Q: What chemical problem does this site on an actinomycete acyl carrier protein pose for an antibody Fv?

A: The mostly helical surface puts greasy leucines and phenylalanines beside small hydroxyl groups and acidic side chains. A binder must cover the nonpolar parts without leaving polar groups buried and unpaired. Every structure and outcome here is a prediction, with no measured affinity behind it.

Q: The target sequence is: MIETTLQGQAQGTVDEAVVASVRAALAAVLKRDAATITGDTRLFDDLGLDSTSVLELLLELENEIGAEFDPDDLEQRHFETVTTLSEYVTEHVSR

The starting heavy and light chains are: VH: QVQLVQSGAEVKKPGASVKVSCKAFGYTFGRYSIHWVRQAPGQGLEWVGWITPIINLTNYAQKFQGRVTMTRDTSISTAYMELSRLRSDDTAVYYCARPDMEERAFDIWGQGTMVTVSS VL: DIQMTQSPSSVSASVGDRVTIACRASESIGNNLNWYQQRPGKAPQLLIYAASNLHSGVPSRFSGSGSGTDFTLTINSLQPEDFATYYCQQLKGNTITFGGGTKLEIK

A model of the two together, with the target as the first chain:
């Protein structure tokens, strides 16, 4: 069961399919090669995410995963790296 | 129709803090970021930072790190900029501005708030 | 940070003149450059976005050109309302930088 597998993901709180989706969304929004984006890549300092691209990224992610994010649930810490954003998205999907 | 309306002028002493408000009208507040830009008398424009109201995400110019806090209250469509430990060279007009999503440029500006820091 | 250098810092001109204002970035910014007009006591107003596109309602006597590091704002046939200060602004990356401004004065 896909839902059970996602909920049973150990201390990784990170689904690799989610990581791939986050990397693809970042690549699309920022016009970058997804292969150059790693889990420890910093969204602002390394990729140059700005106020407009953050909004574009959120829209692209919702399209990729087919769900809407709760704006009250997203925090600054979730946008530090690809991994931290992927951890948030993994937890959001598992709920 | 679309506009940003800022709070009134402030006079502060060095070491104090100031909090400027920027209320949005005529558009969906959470769909656009809000930037803050200041202008000292007779000087050019200086970017302070931005906030995304939908998720309360901020980014500040390095010069203001540790002294500026940008917040919002989405229930009243209002963004805030607070600057602490004021000094005389913080005397400026402070603008809020909204970037258009397609043009990626500031098409809507507030009227500006004069903050004067003097002893 | 990307520094933006505007020149000249001021220019005197007559109604009907053609004026050019230059803006140079410290590194390539592609076409990520905007131009603003500011009248005394007023907030800036957008003129040009993405280096060369006129914002809605801006008269066609304004034009922008350039890419990479060197950009130009041109005003053809100056009108009395054009005497103001002009700023370029870059938006590449996660920060924003303005040029120092060019004050256009009536001769």
């Amino acid at each position: 069961m896909i839902e059970t597998t996602l909920q049973g993901q150990a201390q990784g709180t990170v689904d690799e399919a989610v990581v791939a989706s986050v990397r693809a969304a970042l690549a699309a929004v920022l016009k970058r090669d997804a292969a150059t984006i790693t889990g420890d890549t910093r969204l602002f300092d390394d990729l140059g995410l700005d106020s407009t691209s953050v909004l574009e990224l959120l829209l692209e992610l919702e399209n990729e995963i087919g769900a809407e994010f709760d704006p009250d649930d997203l925090e600054q810490r979730h946008f530090e790296t690809v991994t931290t954003l992927s951890e948030y998205v993994t937890e959001h999907v598992s709920r | 129709q679309v506009q940003l309306v800022q709070s009134g002028a402030e006079v502060k002493k060095p070491g104090a803090s100031v909090k400027v408000s920027c209320k949005a009208f005529g558009y969906t507040f959470g769909r656009y970021s809000i930037h803050w830009v200041r202008q000292a008398p007779g000087q050019g424009l200086e970017w302070v930072g931005w906030i995304t109201p939908i998720i309360n995400l901020t980014n500040y110019a390095q010069k203001f790190q540790g002294r500026v806090t940008m917040t919002r209250d989405t229930s009243i469509s209002t963004a805030y900029m607070e600057l602490s430990r004021l000094r005389s060279d913080d005397t400026a007009v402070y603008y809020c501005a909204r970037p258009d999503m397609e043009e990626r440029a500031f098409d809507i500006w507030g009227q500006g708030t004069m903050v004067t820091v003097s002893s | 940070d990307i520094q933006m250098t505007q020149s000249p810092s001021s220019v005197s001109a007559s109604v009907g003149d053609r004026v050019t204002i230059a803006c140079r970035a410290s590194e390539s910014i592609g076409n990520n450059l905007n131009w603003y007009q500011q009248r005394p006591g007023k907030a800036p107003q957008l003129l040009i976005y993405a280096a060369s596109n006129l914002h809605s309602g801006v008269p066609s006597r304004f034009s922008g050109s350039g890419s990479g590091t060197d950009f130009t704002l041109t005003i053809n046939s100056l009108q009395p309302e054009d005497f103001a200060t002009y700023y370029c602004q870059q938006l590449k990356g996660n920060t924003i930088t303005f040029g120092g401004g060019t004050k256009l004065e009536i001769k």

How are residues named?

A: Numbering runs sequentially along each chain, without an antibody scheme. Binder residues are marked heavy or light, and all others belong to the target. Each candidate is compared with the incumbent, the best design so far.

Q: What does heavy S33L do in CDR-H1?

A: It is predicted to be very damaging. The serine hydrogen-bonds to target S51, whereas the leucine version has no reliable placement. Leucine drops the hydroxyl and adds bulk, and either change could be responsible.

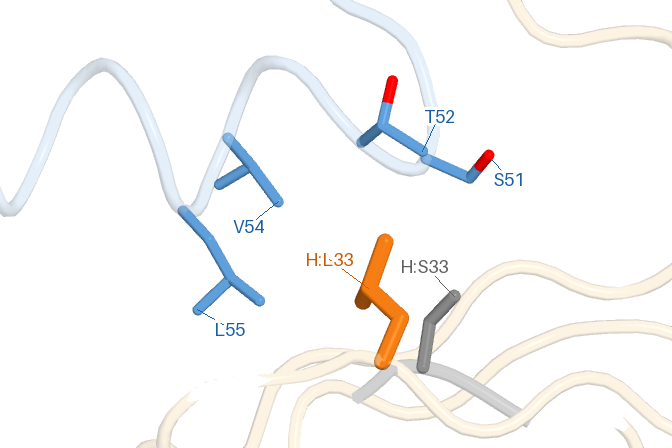
Heavy S33L is shown near target S51, T52, V54 and L55, with the old side chain gray, the new one orange and the target's residues blue. The close-ups each come from a single predicted structure, whose polar contacts are dashed; the discussion ignores those that don't recur across predictions.

Q: And heavy M101I, in CDR-H3?

A: Predicted binding is about the same, so methionine stays. It rests against target T52 and L55, while isoleucine only grazes T52 and E56. Heavy S33 gains packing against S51, which may compensate.

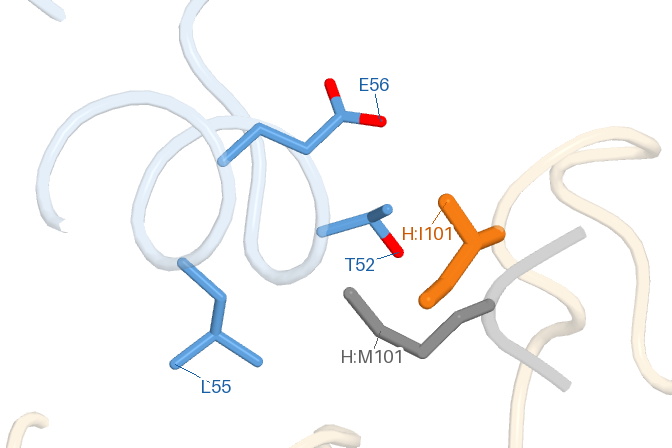
Heavy M101I is shown with target T52, L55 and E56.

Q: What about heavy L57A in CDR-H2, with light N94E and T95P in CDR-L3?

A: This candidate is predicted to bind worse, and its position on the target is uncertain. Heavy L57 covers target F44, V54, Q76 and F79, which alanine could hardly span. Light N94 skims a loop containing target D45 and D50, which might repel glutamate, and light T95 has no consistent contact. The blame cannot be divided.

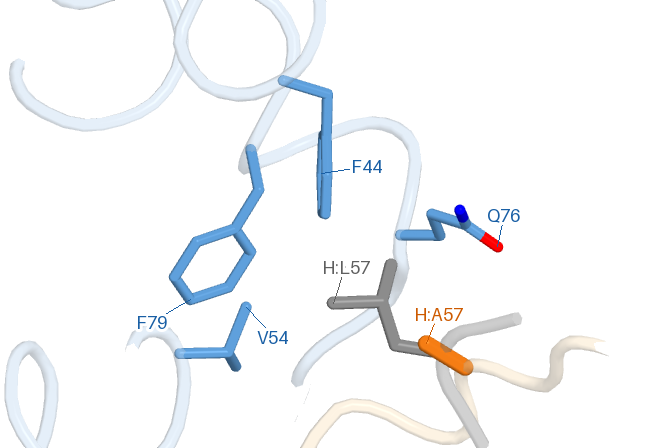
Heavy L57A is shown with target F44, V54, Q76 and F79.

Q: How does heavy H35Y fare in CDR-H1?

A: It is predicted to be harmful. Histidine hydrogen-bonds to target S51, and no dependable complex emerges with tyrosine. The longer side chain may not fit where that bond forms.

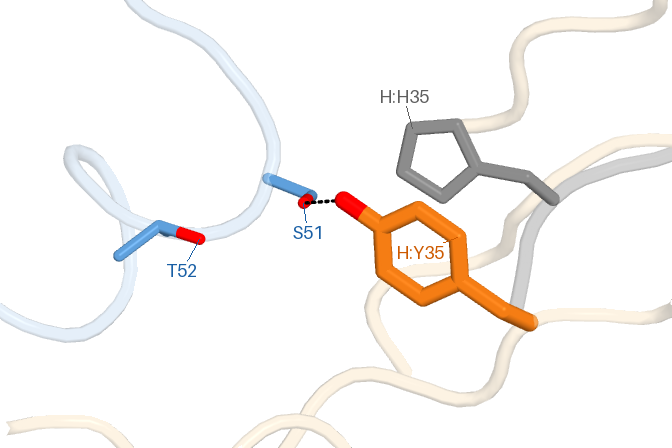
Heavy H35Y appears beside target S51 and T52.

Q: And heavy W50A, in CDR-H2?

A: Predicted binding is much weaker. Tryptophan lies against target F44 and S51, and with alanine the binding geometry is unresolved. A methyl group presumably cannot replace that broad aromatic face.

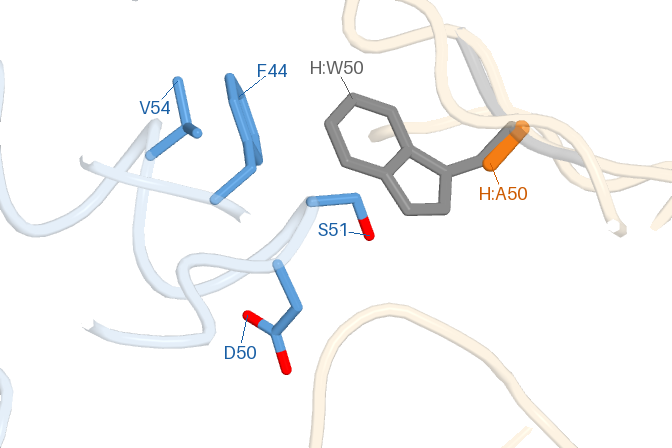
Heavy W50A is overlaid on the earlier design's pose, with target F44, D50, S51 and V54.

Q: What happens with heavy R104K in CDR-H3?

A: It is predicted to be harmless, without displacing the incumbent. Lysine keeps arginine's packing against target T52 and its salt bridge to E56, suggesting that either positive side chain serves. Heavy I55 loses contact with P71 at no evident cost.

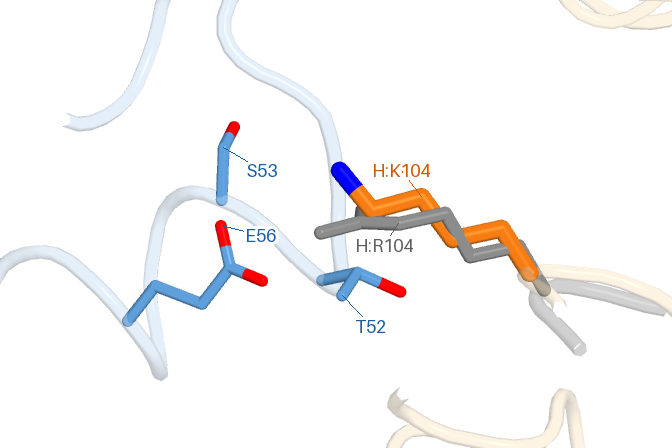
Heavy R104K is drawn with target T52, S53 and E56.

Q: What about heavy S33A?

A: It is predicted to be helpful, and this candidate becomes the incumbent. The hydrogen bond to target S51 disappears, alanine merely brushes S51 and L55, and heavy I55 loses P71. These contacts do not explain the gain. The hydroxyl does look dispensable, so leucine's earlier problem is probably size.

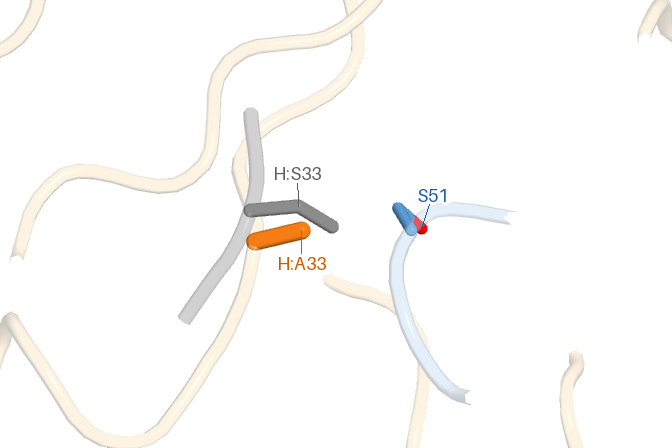
Heavy S33A appears beside target S51.

Q: And heavy Y32N in CDR-H1, heavy I54K in CDR-H2 and light L91H in CDR-L3?

A: Together they are predicted to be advantageous, and all three carry forward. Heavy K54 packs against target L55, where isoleucine only skims L55 and P71, and heavy A33 now settles against S51. Heavy position 32 still just grazes L55, as light position 91 does D50. Lysine's long hydrocarbon stem may suit the leucine surface, but no substitution is isolated here.

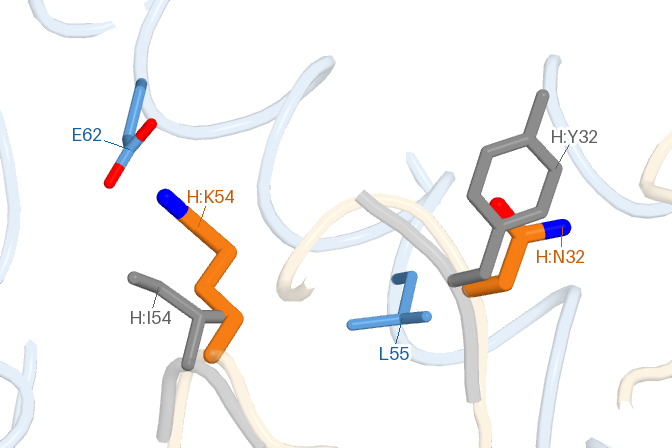
Heavy I54K and Y32N are shown with target L55 and E62.

Q: What does heavy I55L do in CDR-H2?

A: Predicted binding is weaker. Isoleucine contacts target L58, L74 and F79, and leucine exchanges L74 for target V54 and L55. Heavy K54 also shifts from target L55 to L58. The isomers are similarly greasy, so branching probably matters.

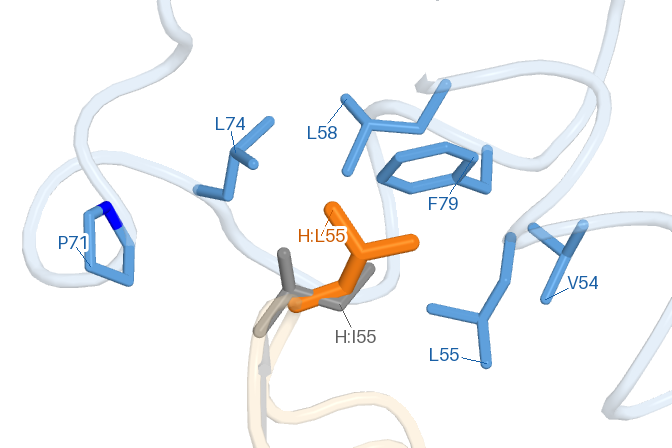
Heavy I55L is drawn among target V54, L55, L58, P71, L74 and F79.

Q: And heavy A33L?

A: It is predicted to bind far worse. Leucine keeps alanine's contact with target S51 and adds L55, while heavy K54 reaches L59. However, heavy W50 leaves F44, and heavy T58 loses its backbone hydrogen bond to Q76. The added bulk seems to pry neighboring contacts apart.

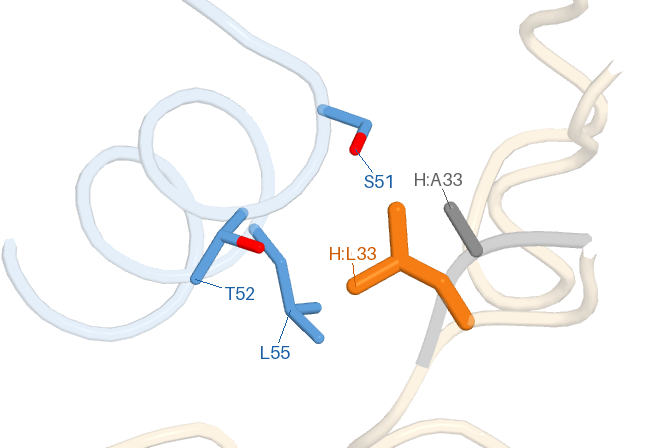
Heavy A33L is shown with target S51, T52 and L55.

Q: How do heavy N32R, heavy M101L and light N94V fare together?

A: The combination is predicted to be very harmful. Heavy M101 here lies against target T52 and E56, while leucine scarcely reaches T52. Heavy position 32 still brushes L55, and light position 94 still meets F44. Lost methionine packing may contribute, though the contacts hardly explain so large a drop.

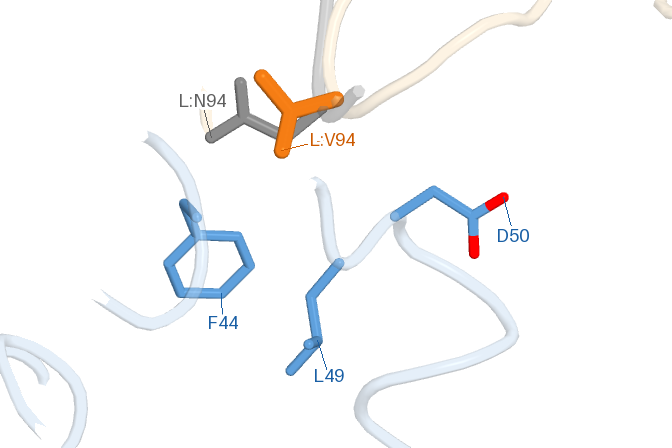
Light N94V appears with target F44, L49 and D50.

Q: What about heavy W50T?

A: Predicted binding is far weaker. Tryptophan's contacts with target F44 and S51 give way to an uncertain arrangement. Like alanine, threonine is probably too small to span them.

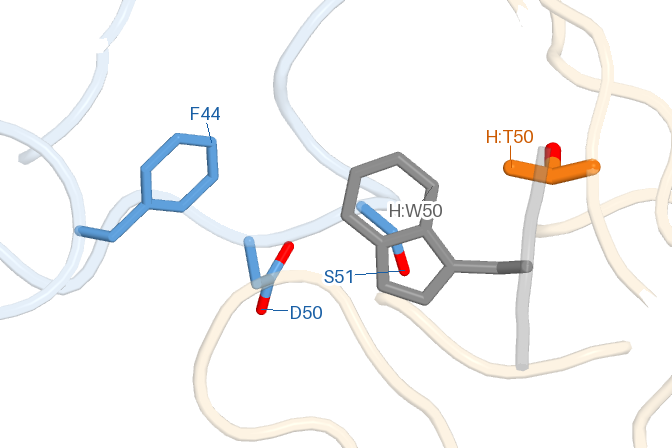
Heavy W50T is drawn with target F44, D50 and S51.

Q: And heavy W50V and R104Y, with light G93W in CDR-L3?

A: This set is predicted to be severely damaging, with no trustworthy placement. It removes the tryptophan from target F44 and S51, and the arginine that now pairs with both D50 and E56. It also adds bulk where glycine skims G48, L49 and D50. Any of these could hurt.

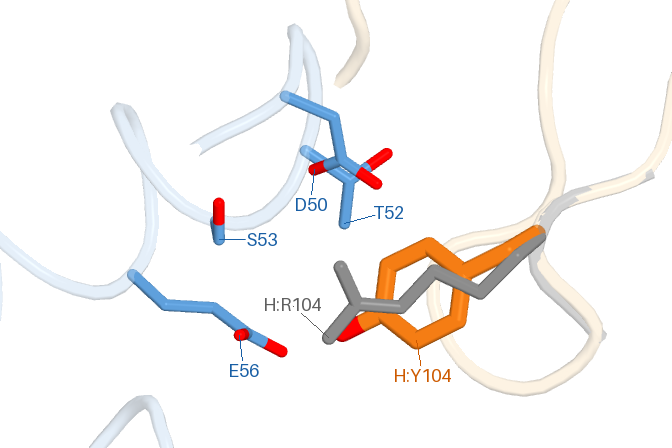
Heavy R104Y is overlaid on the earlier design's pose, with target D50, T52, S53 and E56.

Q: What does heavy T52V do in CDR-H2?

A: It is predicted to bind better and joins the incumbent. Valine keeps threonine's contacts with target S51 and L55 and adds V54. Swapping a hydroxyl for a methyl preserves the shape and likely suits this nonpolar patch. Heavy K54 also gains L58 and heavy I55 gains F69, although heavy A33 loses its packing against S51.

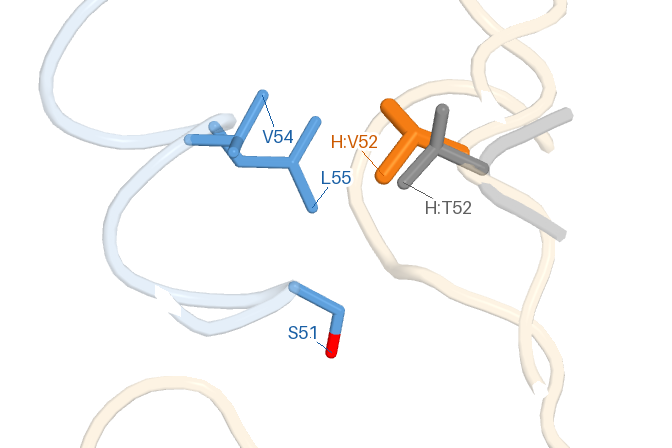
Heavy T52V is shown with target S51, V54 and L55.

Q: What about heavy M101L with light G93K and N94L?

A: Predicted binding is weaker. Heavy L101 only grazes target T52 and L55, which methionine packs against. Light K93 loses glycine's faint contact with G48, L49 and D50, while light L94 keeps F44. Looser packing is a plausible cause, but the individual effects are unknown.

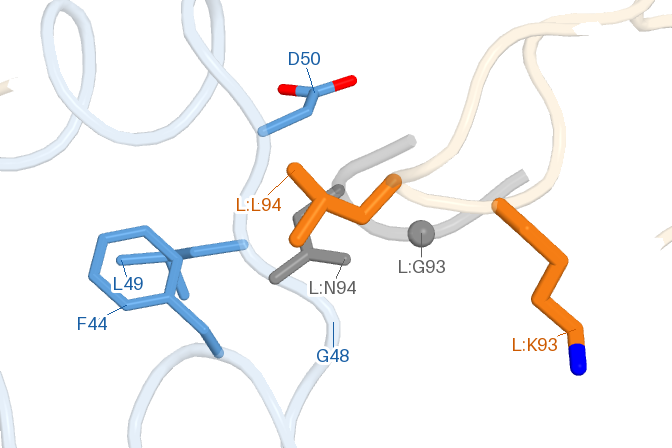
Light N94L and G93K appear with target F44, G48, L49 and D50.

Q: And heavy W50H?

A: It is predicted to bind much worse. Histidine retains target S51 but misses F44. Heavy I55 also loses F69, and heavy T58 its hydrogen bond to Q76. A smaller aromatic ring apparently cannot support the loop's contacts as tryptophan does.

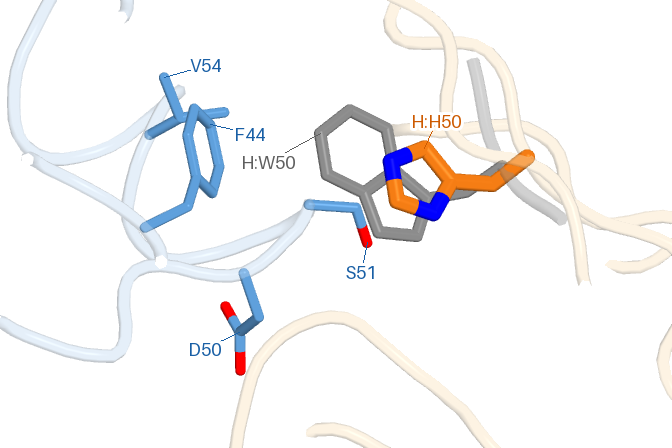
Heavy W50H is drawn with target F44, D50, S51 and V54.

Q: How does heavy R104Q fare?

A: It is predicted to be damaging. Glutamine touches target D50 and hydrogen-bonds to S51 and T52, but the salt bridges to D50 and E56 vanish. Heavy K54 loses its packing against L55 and L58, and heavy I55 loses F69. Since lysine is tolerated in the starting design, positive charge appears to be what matters.

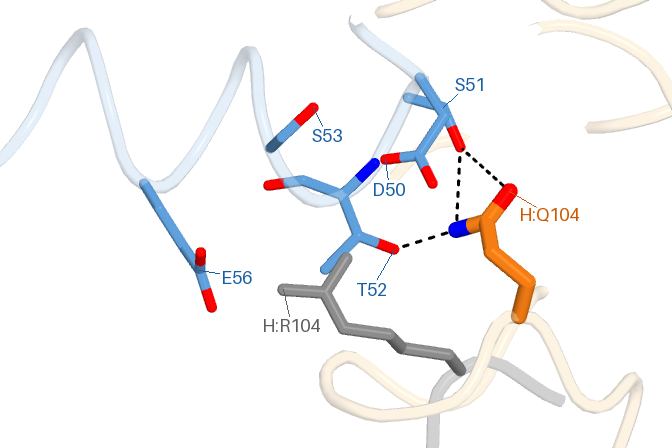
Heavy R104Q is shown with target D50, S51, T52, S53 and E56.

Q: And heavy V52T and K54V, with light N94F?

A: Predicted binding is much weaker. The restored threonine gives up target V54. Heavy K54 lies along target L55 and L58 and forms a salt bridge with E62, whereas valine only skims L55, L58 and P71. Light F94 keeps F44, and heavy I55 loses F69. Undoing a helpful substitution probably contributes, and losing the lysine may add to it.

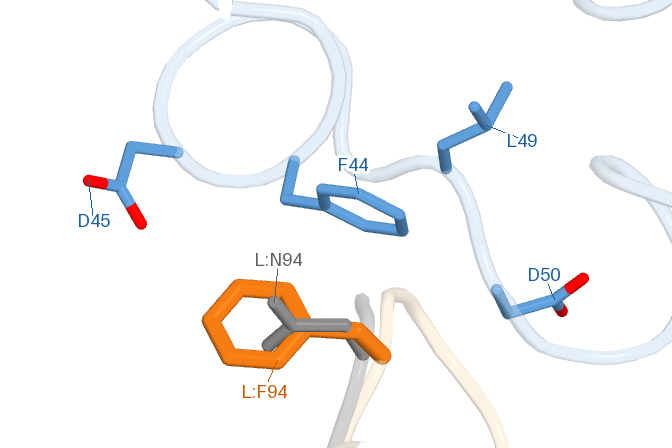
Light N94F appears with target F44, D45, L49 and D50.

Q: Which design comes out best overall?

A: The incumbent, carrying heavy Y32N, S33A, T52V and I54K with light L91H, is predicted to bind far better than the start, and its interface is modelled with confidence.

Its sequence is: VH: QVQLVQSGAEVKKPGASVKVSCKAFGYTFGRNAIHWVRQAPGQGLEWVGWIVPKINLTNYAQKFQGRVTMTRDTSISTAYMELSRLRSDDTAVYYCARPDMEERAFDIWGQGTMVTVSS VL: DIQMTQSPSSVSASVGDRVTIACRASESIGNNLNWYQQRPGKAPQLLIYAASNLHSGVPSRFSGSGSGTDFTLTINSLQPEDFATYYCQQHKGNTITFGGGTKLEIK

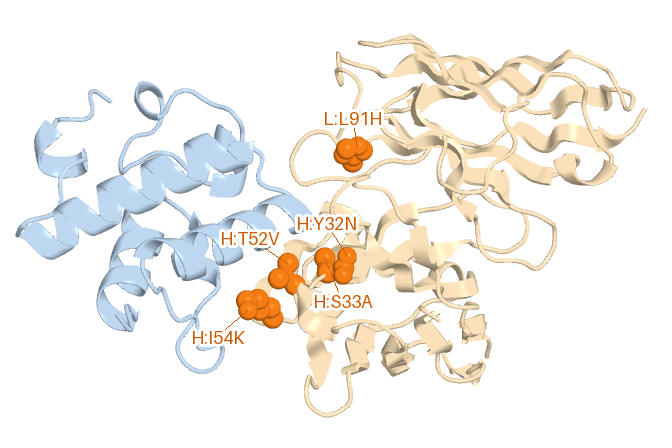
The whole final complex shows the target in pale blue and the binder in pale orange, with side chains that differ from the start as orange spheres.

Q: What does this target want from a binder?

A: The predictions favor a largely hydrophobic CDR-H2. Heavy W50 supplies a large aromatic face for target F44 and S51, and heavy V52 a compact nonpolar group for target V54 and L55. Heavy I55 and L57 cover the patch around F79, while the backbone of heavy T58 hydrogen-bonds to Q76.

Near target S51, they favor a small residue at heavy 33 and histidine over tyrosine at heavy 35. The acidic D50 and E56 call for positive charge at heavy 104. Heavy K54 similarly pairs with E62, though its benefit is never isolated.

They argue against shrinking heavy W50, crowding heavy 33, neutralizing heavy 104 or moving the branch of heavy I55. New contacts alone do not ensure stronger predicted binding, especially when they displace existing ones.